The target is the 50S ribosomal protein L1, possibly only one domain of it, and the binder is a 71-residue minibinder. No protein described here has been made or tested: the structures are computed, and so is every statement about binding.

Target sequence: MKIIEKIQELKKKAKKRNFTQRYDLIINLRDIDLRKTENRINEFLPLPKGPGKANSITIFSDTIKDLEGVRIIKSSEIEELAKDKKKIKKLIKETDFFLADPPLMPVIGKHLGKFLAPRGMMPKPIVGDVKKIVEEMKRSVKISLVKQPVIQTVVGSENMSDEDVEENIRAVLSFLEKRLPKGKAHIKSVYLKLTMSPAVKLEVS

Starting binder sequence: MSEERRRRRRLLEAMIRLIVKLMQAIQRMMQRNPNASEAEKRAVDRIMDILMDIAEELFAELHELDDEDAQ

The two are predicted to dock like this:
């Protein structure tokens, strides 16, 4: 109930826009040494209710022929793609997450790495059932805790019910409690905002 | 290009090749075990995420070396 009240407060503060805004969850941490690699997080987390708009997925593969709603790029296309900055910018703009067959990682890195690696968009290697992986990635967010003790991630959009956004928020917080060495003790403050709004502070617990 | 930068490049490329070989070995292992438990699948997914993170940093450093050479 307390999280839902804050969502409703945030919606009152937000200006109406021509586009559907997303909810960003901002988690400030304390007492964690990020110089230790075991304390870092850079993982995908499937949201129980999804992010509101399914993520756009692009796959680099020579063996996958067709998947509904997924762009597929063969290894033979990579070098030509790398020569055309306009196509690369469009691809990056239209893709939320990249997947790849592991054997293609070197050629992707060689030709596209300078565009993808600085943005943190290098492809996730495919293991197992590709259809299942794509469905999970369509509803996933990236949880990143690497250089600064702050996590900022999408937890939904305005077109979702407040209850679904709350469930996503709780799933992210639960994930952190399990991954951090001292659990909840590391959480300093939690904020929620829409894309174009001031943040509101959430009461954690 | 300095000899130190050449040595660093060769090391980064060797590390990337090793990472990709590990990914391929894990992929083959999971193909042979289609009845893996959900806990096993999650552990493999976490390992692959770690390997991806390492590869991404290695490629970023490799391309920083390329940018320095282009100046």
């Amino acid at each position: 109930m307390k999280i839902i009240e804050k969502i409703q407060e945030l919606k009152k503060k937000a200006k109406k826009r021509n586009f559907t805004q997303r909810y960003d969850l901002i988690i400030n941490l304390r007492d964690i040494d990020l110089r230790k690699t075991e304390n870092r997080i850079n993982e995908f987390l499937p949201l129980p209710k999804g992010p509101g708009k399914a993520n756009s997925i692009t796959i680099f593969s020579d063996t996958i022929k067709d998947l509904e709603g997924v762009r597929i790029i063969k290894s033979s296309e990579i070098e030509e793609l790398a020569k055309d900055k306009k196509k690369i910018k469009k691809l990056i703009k239209e893709t939320d997450f990249f997947l790849a067959d592991p054997p293609l990682m070197p050629v992707i890195g060689k030709h596209l790495g300078k565009f993808l690696a600085p943005r943190g968009m290098m492809p996730k290697p495919i293991v197992g059932d590709v259809k299942k992986i794509v469905e999970e990635m369509k509803r996933s967010v990236k949880i990143s805790l690497v250089k600064q003790p702050v996590i900022q991630t999408v937890v939904g959009s305005e077109n979702m019910s407040d209850e679904d956004v709350e469930e996503n928020i709780r799933a992210v917080l639960s994930f952190l409690e399990k991954r951090l060495p001292k659990g909840k003790a590391h959480i300093k403050s939690v904020y929620l905002k829409l894309t174009m709004s001031p943040a509101v502070k959430l009461e954690v617990s | 290009m300095s000899e130190e930068r050449r040595r660093r490049r060769r090391l980064l490329e060797a590390m990337i090749r090793l990472i990709v070989k590990l990914m391929q070995a894990i992929q083959r292992m999971m193909q042979r075990n289609p009845n893996a438990s959900e806990a096993e699948k999650r552990a493999v997914d976490r390992i692959m995420d770690i390997l991806m993170d390492i590869a991404e940093e290695l490629f970023a450093e490799l391309h920083e070396l390329d940018d320095e050479d282009a100046q």

In the predicted complex, two binder helices lie across a surface made of three parts of the target: helical residues between Pro102 and Pro118, a loop from Gly120 to Val127, and a strand edge at Asn42 and Glu43. From the binder's first helix, Val20, Met23, Gln24, Gln27 and Met30 run along Pro106, Met105, Pro103, Pro102 and Val127. The Gln27 side chain also hydrogen-bonds to the backbone of Ile126. The second helix mixes two kinds of contact. Asp45 and Asp49 form salt bridges with Lys124, Arg46 pairs with Glu43, and Asp53 hydrogen-bonds to Asn42. Met48, Met52 and Phe59 supply greasy contacts, while the side chains of Glu56 and His63 hydrogen-bond to target backbone, Glu56 at Met121 and Met122 and His63 at Gly109. Each round below changes one or two binder residues and is compared with the parent sequence, the best design so far.

The first round makes two changes in the second helix, D49N and M52V. Together they rank better, and both enter the parent sequence. Asp49 had a salt bridge with Lys124, whereas Asn49 has little contact with it. Met52 had reached Phe44, Pro123, Lys124 and Pro125; Val52 keeps only Pro125. The contacts shrink, so they do not explain the predicted gain, and the two changes cannot be separated.

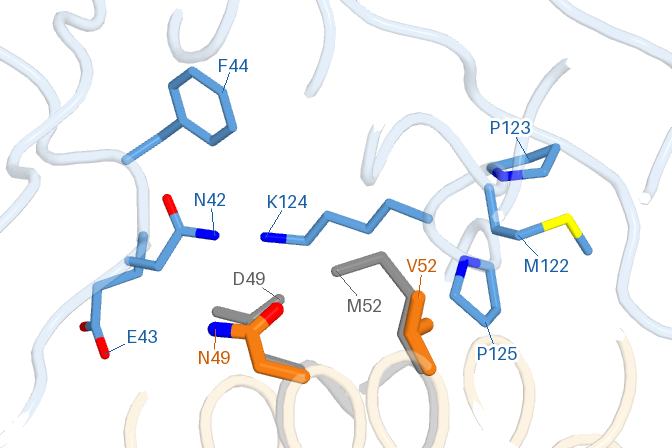
D49N and M52V, with the old side chains gray, the new ones orange and target residues including Lys124 and Pro125 blue. Here and below, any dashes link polar atoms that lie close in one sampled model; only those that persist from model to model count as bonds in the text.

The next round is H63S, near the end of the second helix. Predicted binding is weaker, and the parent sequence keeps histidine. His63 hydrogen-bonds to the backbone of Gly109 and lies against Gly113 and Lys114. Ser63 retains only the Lys114 contact, probably because its side chain is too short to cover the same ground.

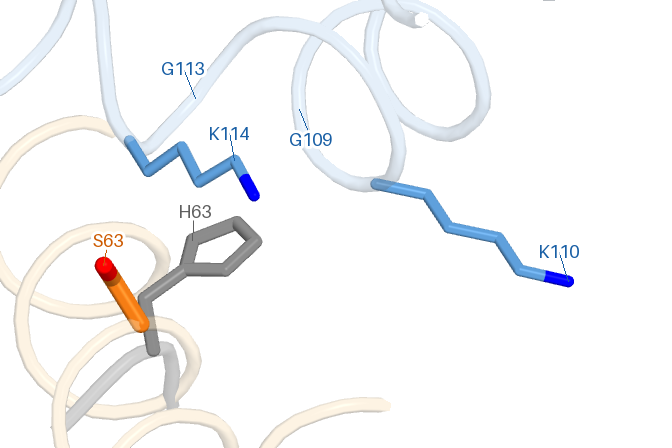
H63S beside target residues Gly109, Gly113 and Lys114.

Then comes F59L, one helical turn before His63. The predicted effect is negative, and Phe59 stays. The phenylalanine touches Pro106, Gly109 and Met122. Leu59 gives up Pro106 and meets Ala117 instead, while His63 loses its hydrogen bond to the Gly109 backbone. Leucine is equally greasy but smaller and not aromatic, so the loss may be one of shape rather than of polarity.

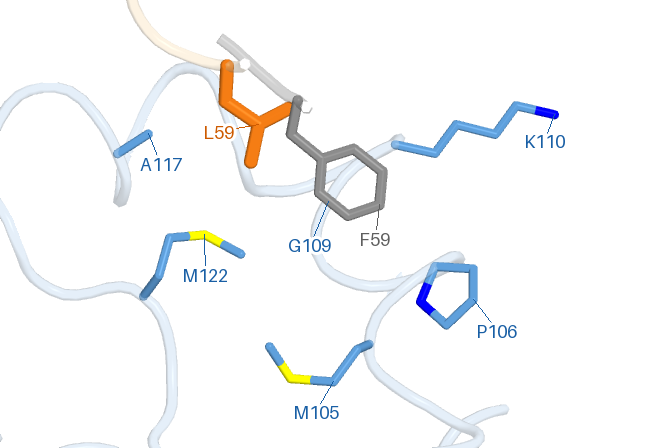
F59L beside target residues Pro106, Gly109, Ala117 and Met122.

A double change follows, D45K with F59M. Computed binding goes down sharply, and neither change is kept. Asp45 has a salt bridge with the target's Lys124; a lysine there would set two positive charges near each other, a likely source of trouble. The prediction gives no reliable placement for the changed design, however, so its contacts cannot be read, and the part played by Met59 remains open.

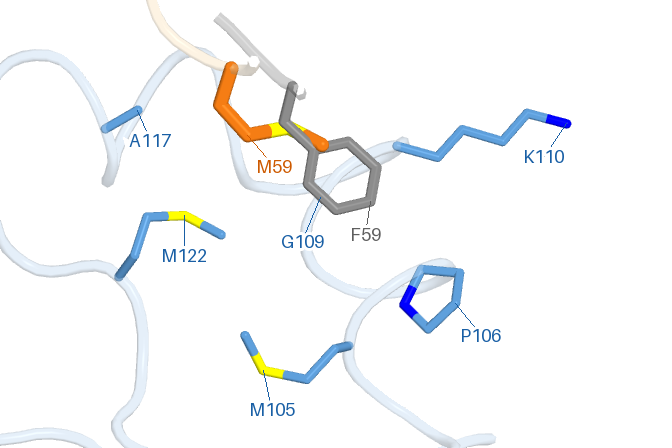
F59M beside target residues Pro106, Gly109 and Met122.

E56Q replaces an acid with its neutral counterpart of nearly the same size. It ranks level with the parent sequence, which keeps Glu56. Both side chains touch Met122 and hydrogen-bond to its backbone; Gln56 meets Ala117 where Glu56 meets Gly120. The negative charge itself seems to matter little here, since the target offers this residue backbone and greasy surface rather than a charged partner.

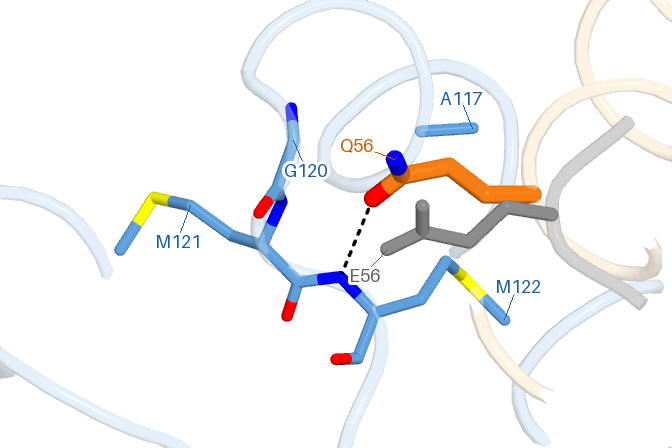
E56Q beside target residues Ala117, Gly120, Met121 and Met122.

Q24N and F59I are tried together, one on each helix. The pair ranks worse and is dropped. Gln24 lies over Pro103, but the shorter Asn24 has only faint contact with the prolines. Ile59 leaves Pro106 and gains Gly113 and Ala117. One possible reason is the reach lost at position 24, though the pairing leaves the blame unassigned.

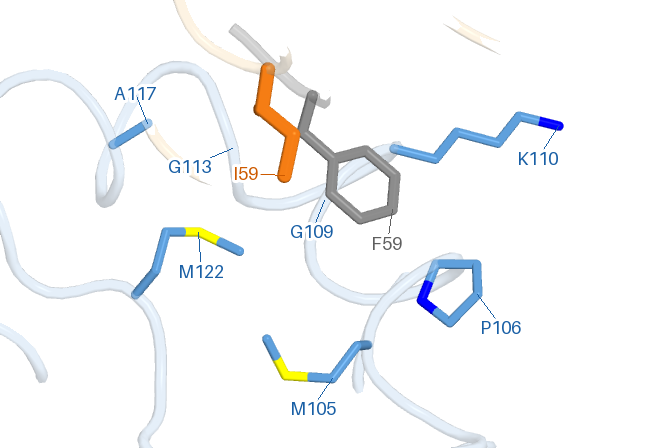
F59I beside target residues Pro106, Gly109, Gly113, Ala117 and Met122.

The following round, A60I, lies next to Phe59 on the second helix. Predicted binding is stronger, and Ile60 joins the parent sequence. Ala60 has no steady contact with the target, while Ile60 rests on Ala117 and Pro118. A larger greasy side chain probably suits these two apolar residues, which alanine is too small to cover.

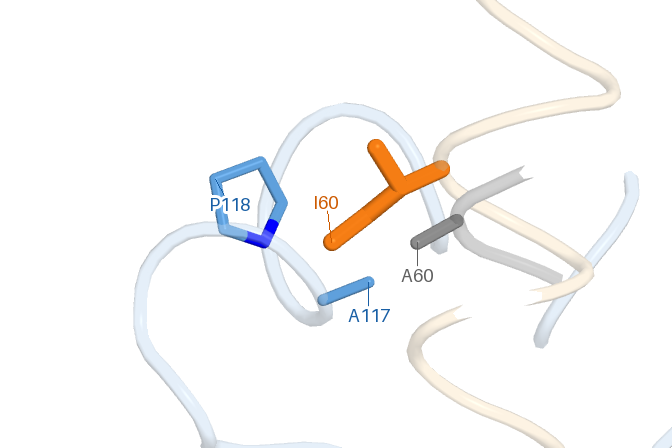
A60I beside target residues Ala117 and Pro118.

On the first helix, Q27E swaps a neutral side chain for an acid of similar size. Computed binding goes down, and Gln27 is retained. Both residues touch Pro102, but Glu27 lacks the hydrogen bond that Gln27 makes to the backbone of Ile126. The added negative charge is the likely cause, as size hardly changes.

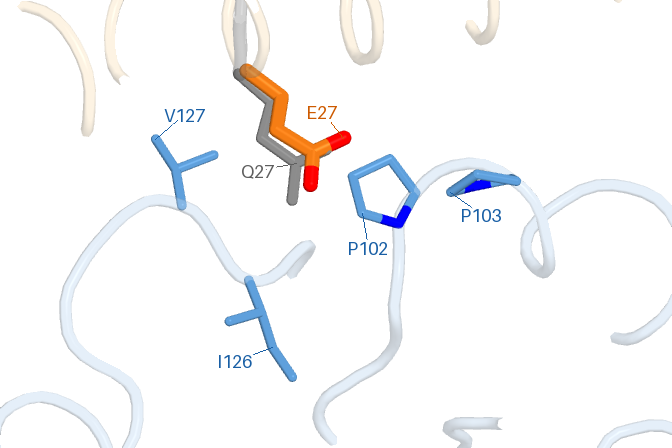
Q27E beside target residues Pro102 and Ile126.

Q27K tests the opposite charge at the same position. There is essentially no predicted change, so the parent sequence stays with glutamine. Lys27 keeps the Pro102 contact and the hydrogen bond to the Ile126 backbone, and adds a salt bridge with the target's Asp101. That nearby acid may help explain why lysine is tolerated better than glutamate, although the new bridge brings no visible gain.

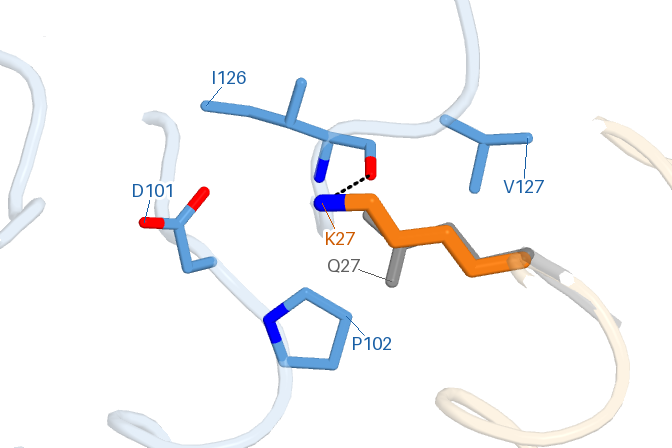
Q27K beside target residues Asp101, Pro102 and Ile126.

Q27K returns, now paired with F59W. The combination has a negative predicted effect, and the parent sequence is unchanged. Lys27 again reaches Asp101 but no longer hydrogen-bonds to Ile126. Trp59 touches Pro106, Gly109 and Lys110 and loses Met122. Because Q27K alone is neutral, suspicion falls on the tryptophan, whose bulk may fit poorly here.

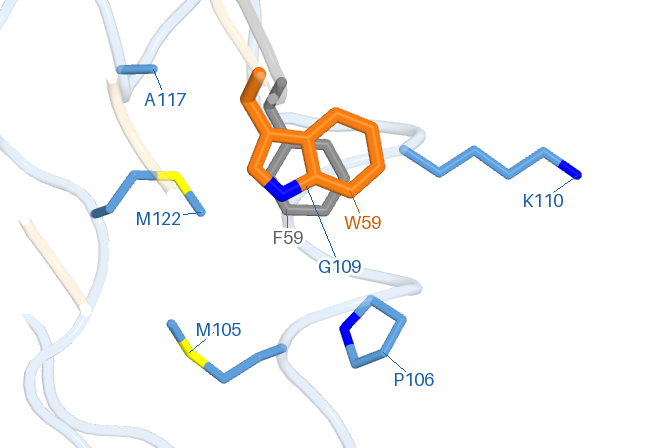
F59W beside target residues Pro106, Gly109, Lys110 and Met122.

I60W enlarges the side chain at position 60. It ranks far worse, and Ile60 stays. The isoleucine covers Ala117 and Pro118; Trp60 touches only Pro118, and neighboring Glu56 also loses Ala117. The site accepts a greasy side chain, but tryptophan is probably too large for it.

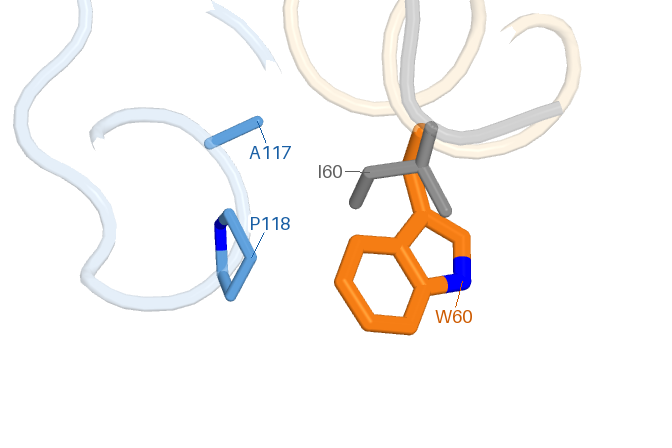
I60W beside target residues Ala117 and Pro118.

M48I and E56N are made together on the second helix. Predicted binding is much weaker, and both are discarded. Met48 lies on Pro125 and Val127, while Glu56 touches Ala117, Gly120 and Met122 and hydrogen-bonds to the Met122 backbone. The changed design has no dependable predicted placement, so its contacts explain nothing. Asn56 is shorter than glutamate, which may contribute, but Ile48 could equally be at fault.

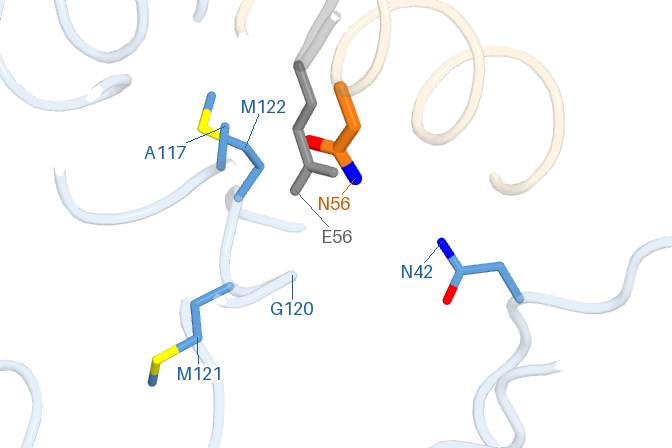
E56N beside target residues Ala117, Gly120, Met121 and Met122.

The next pair is D53N with E56Y. Computed binding falls steeply, and the parent sequence keeps both acids. Asp53 hydrogen-bonds to Asn42, a contact that Asn53 nearly loses. Tyr56 touches Met122 alone, without the backbone hydrogen bond or the contacts to Ala117 and Gly120. Tyrosine's bulky ring probably replaces glutamate poorly, but the two losses come together and cannot be ranked.

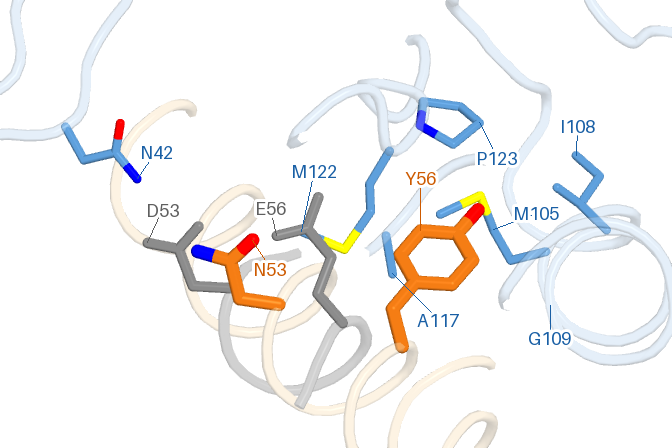
E56Y and D53N, with target residues including Asn42, Ala117 and Met122.

A55F and F59M, one helical turn apart, come as a pair. The pair ranks better, and both changes are carried forward. Ala55 has no steady target contact; Phe55 reaches Met105, Gly109 and Met122. Met59 keeps Gly109 but gives up Met122, which Phe55 now covers. The new aromatic ring may thus make up for the one removed, though neither change has been tested alone in this setting.

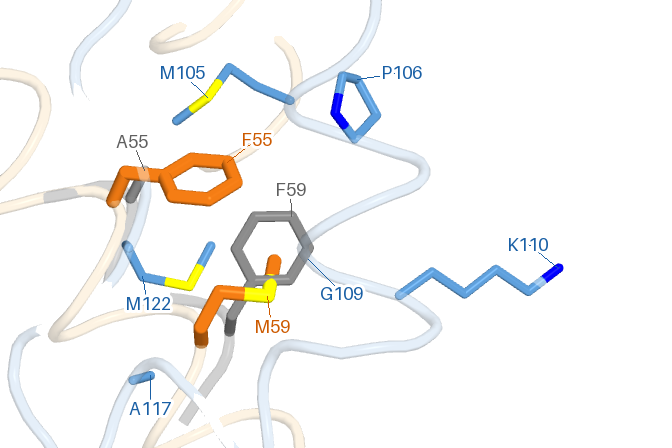
F59M and A55F beside target residues Met105, Gly109 and Met122.

E56N reappears, this time with M59F, which restores the earlier phenylalanine beside Phe55. The predicted effect is negative, and neither is kept. Phe59 regains Met122, but Asn56 loses the hydrogen bonds that Glu56 makes to the backbone of Met121 and Met122. The shorter side chain is a plausible cause, without being proven separately from Phe59.

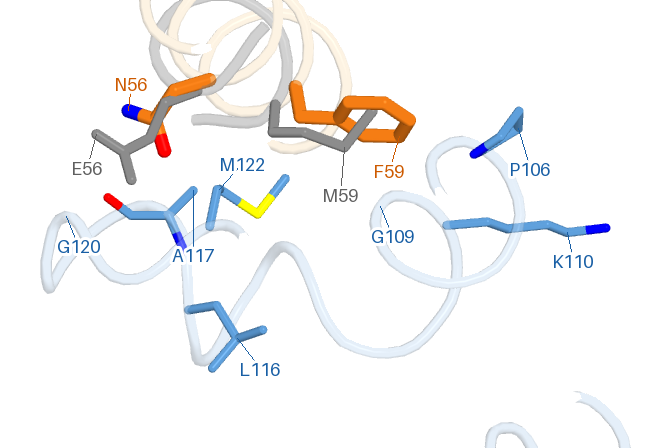
E56N and M59F beside target residues Gly109, Ala117, Gly120 and Met122.

Q24I puts a greasy, branched side chain on the first helix. Computed binding goes up, and Ile24 enters the parent sequence. Gln24 touches Pro102; Ile24 touches both Pro102 and Pro103. An apolar side chain probably suits this pair of prolines better than a polar one.

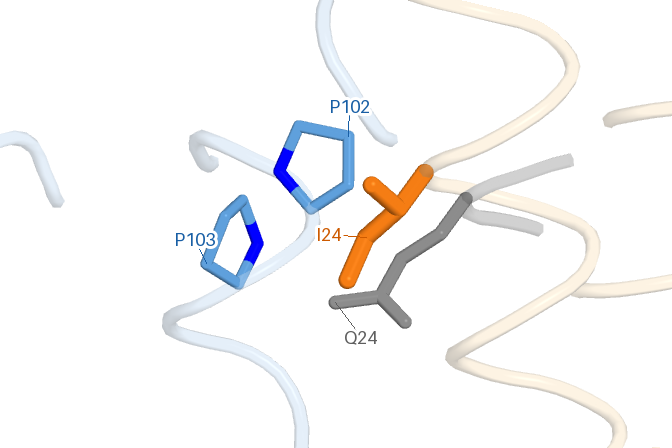
Q24I beside target residues Pro102 and Pro103.

M23Y and V52I add bulk on both helices. Together they rank worse, and the parent sequence keeps Met23 and Val52. Tyr23 holds Met105 and Pro125 and gains Pro102, while Ile52 adds Lys124 to Pro125. Elsewhere, Phe55 loses Gly109 and Glu56 loses Ala117. The changed residues themselves gain contacts, so the contacts give no clear reason for the result.

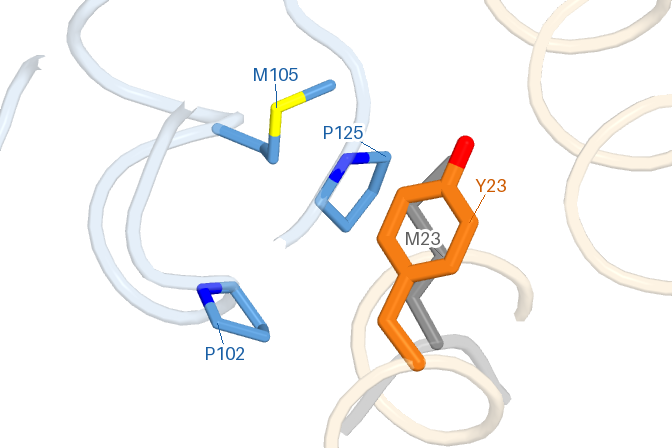
M23Y beside target residues Pro102, Met105 and Pro125.

E38G lies near the start of the second helix. Predicted binding stays about the same, and Glu38 is retained. Neither residue has a steady contact with the target, which fits the lack of effect.

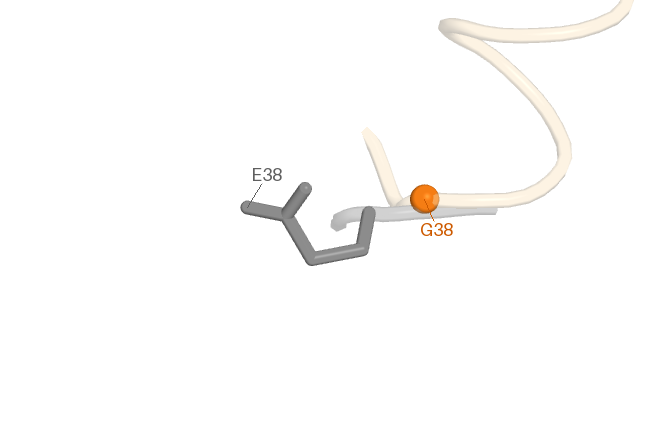
E38G, with no target residue close enough to be drawn.

The overall best design therefore carries Q24I, D49N, M52V, A55F, F59M and A60I, and is predicted to bind far better than the starting design.

Final binder sequence: MSEERRRRRRLLEAMIRLIVKLMIAIQRMMQRNPNASEAEKRAVDRIMNILVDIFEELMIELHELDDEDAQ

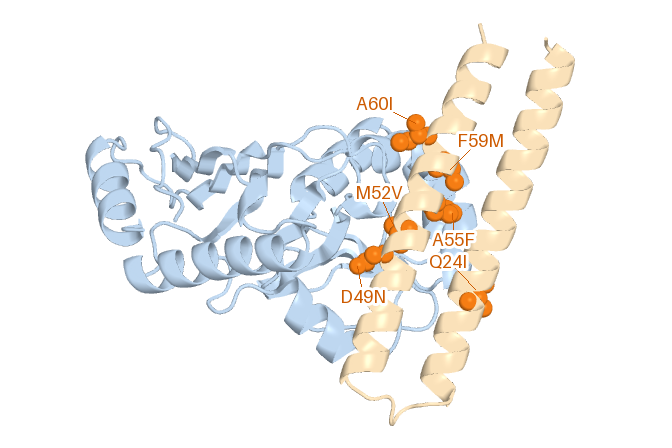
The whole final complex, with the target pale blue, the binder pale orange and the side chains that differ from the start shown as orange spheres.

Overall, the predictions favor a binder that lays greasy side chains over the target's proline- and methionine-lined surface and places a few polar ones precisely. On the first helix, position 24 favors isoleucine over Pro102 and Pro103. Position 27 accepts glutamine or lysine, but not glutamate, close to Asp101. On the second helix, position 60 wants a mid-sized greasy residue against Ala117: alanine leaves the space empty and tryptophan overfills it. Positions 55 and 59 are best read together. Phenylalanine at 55 with methionine at 59 is favored, while leucine at 59 ranks worse in the earlier setting, without Phe55.

Among the polar positions, 56 calls for a side chain as long as glutamate or glutamine, able to reach the backbone near Met122; asparagine and tyrosine appear only in losing pairs. Histidine at 63 is preferred to serine. Keeping Asp45 opposite Lys124 and Asp53 beside Asn42 looks prudent, though both were changed only alongside other residues. Asn49 and Val52 are favored as a pair, for reasons the contacts do not reveal. What to avoid is a negative charge at position 27, excess bulk at position 60, and shortened side chains where a hydrogen bond to the target's backbone is at stake.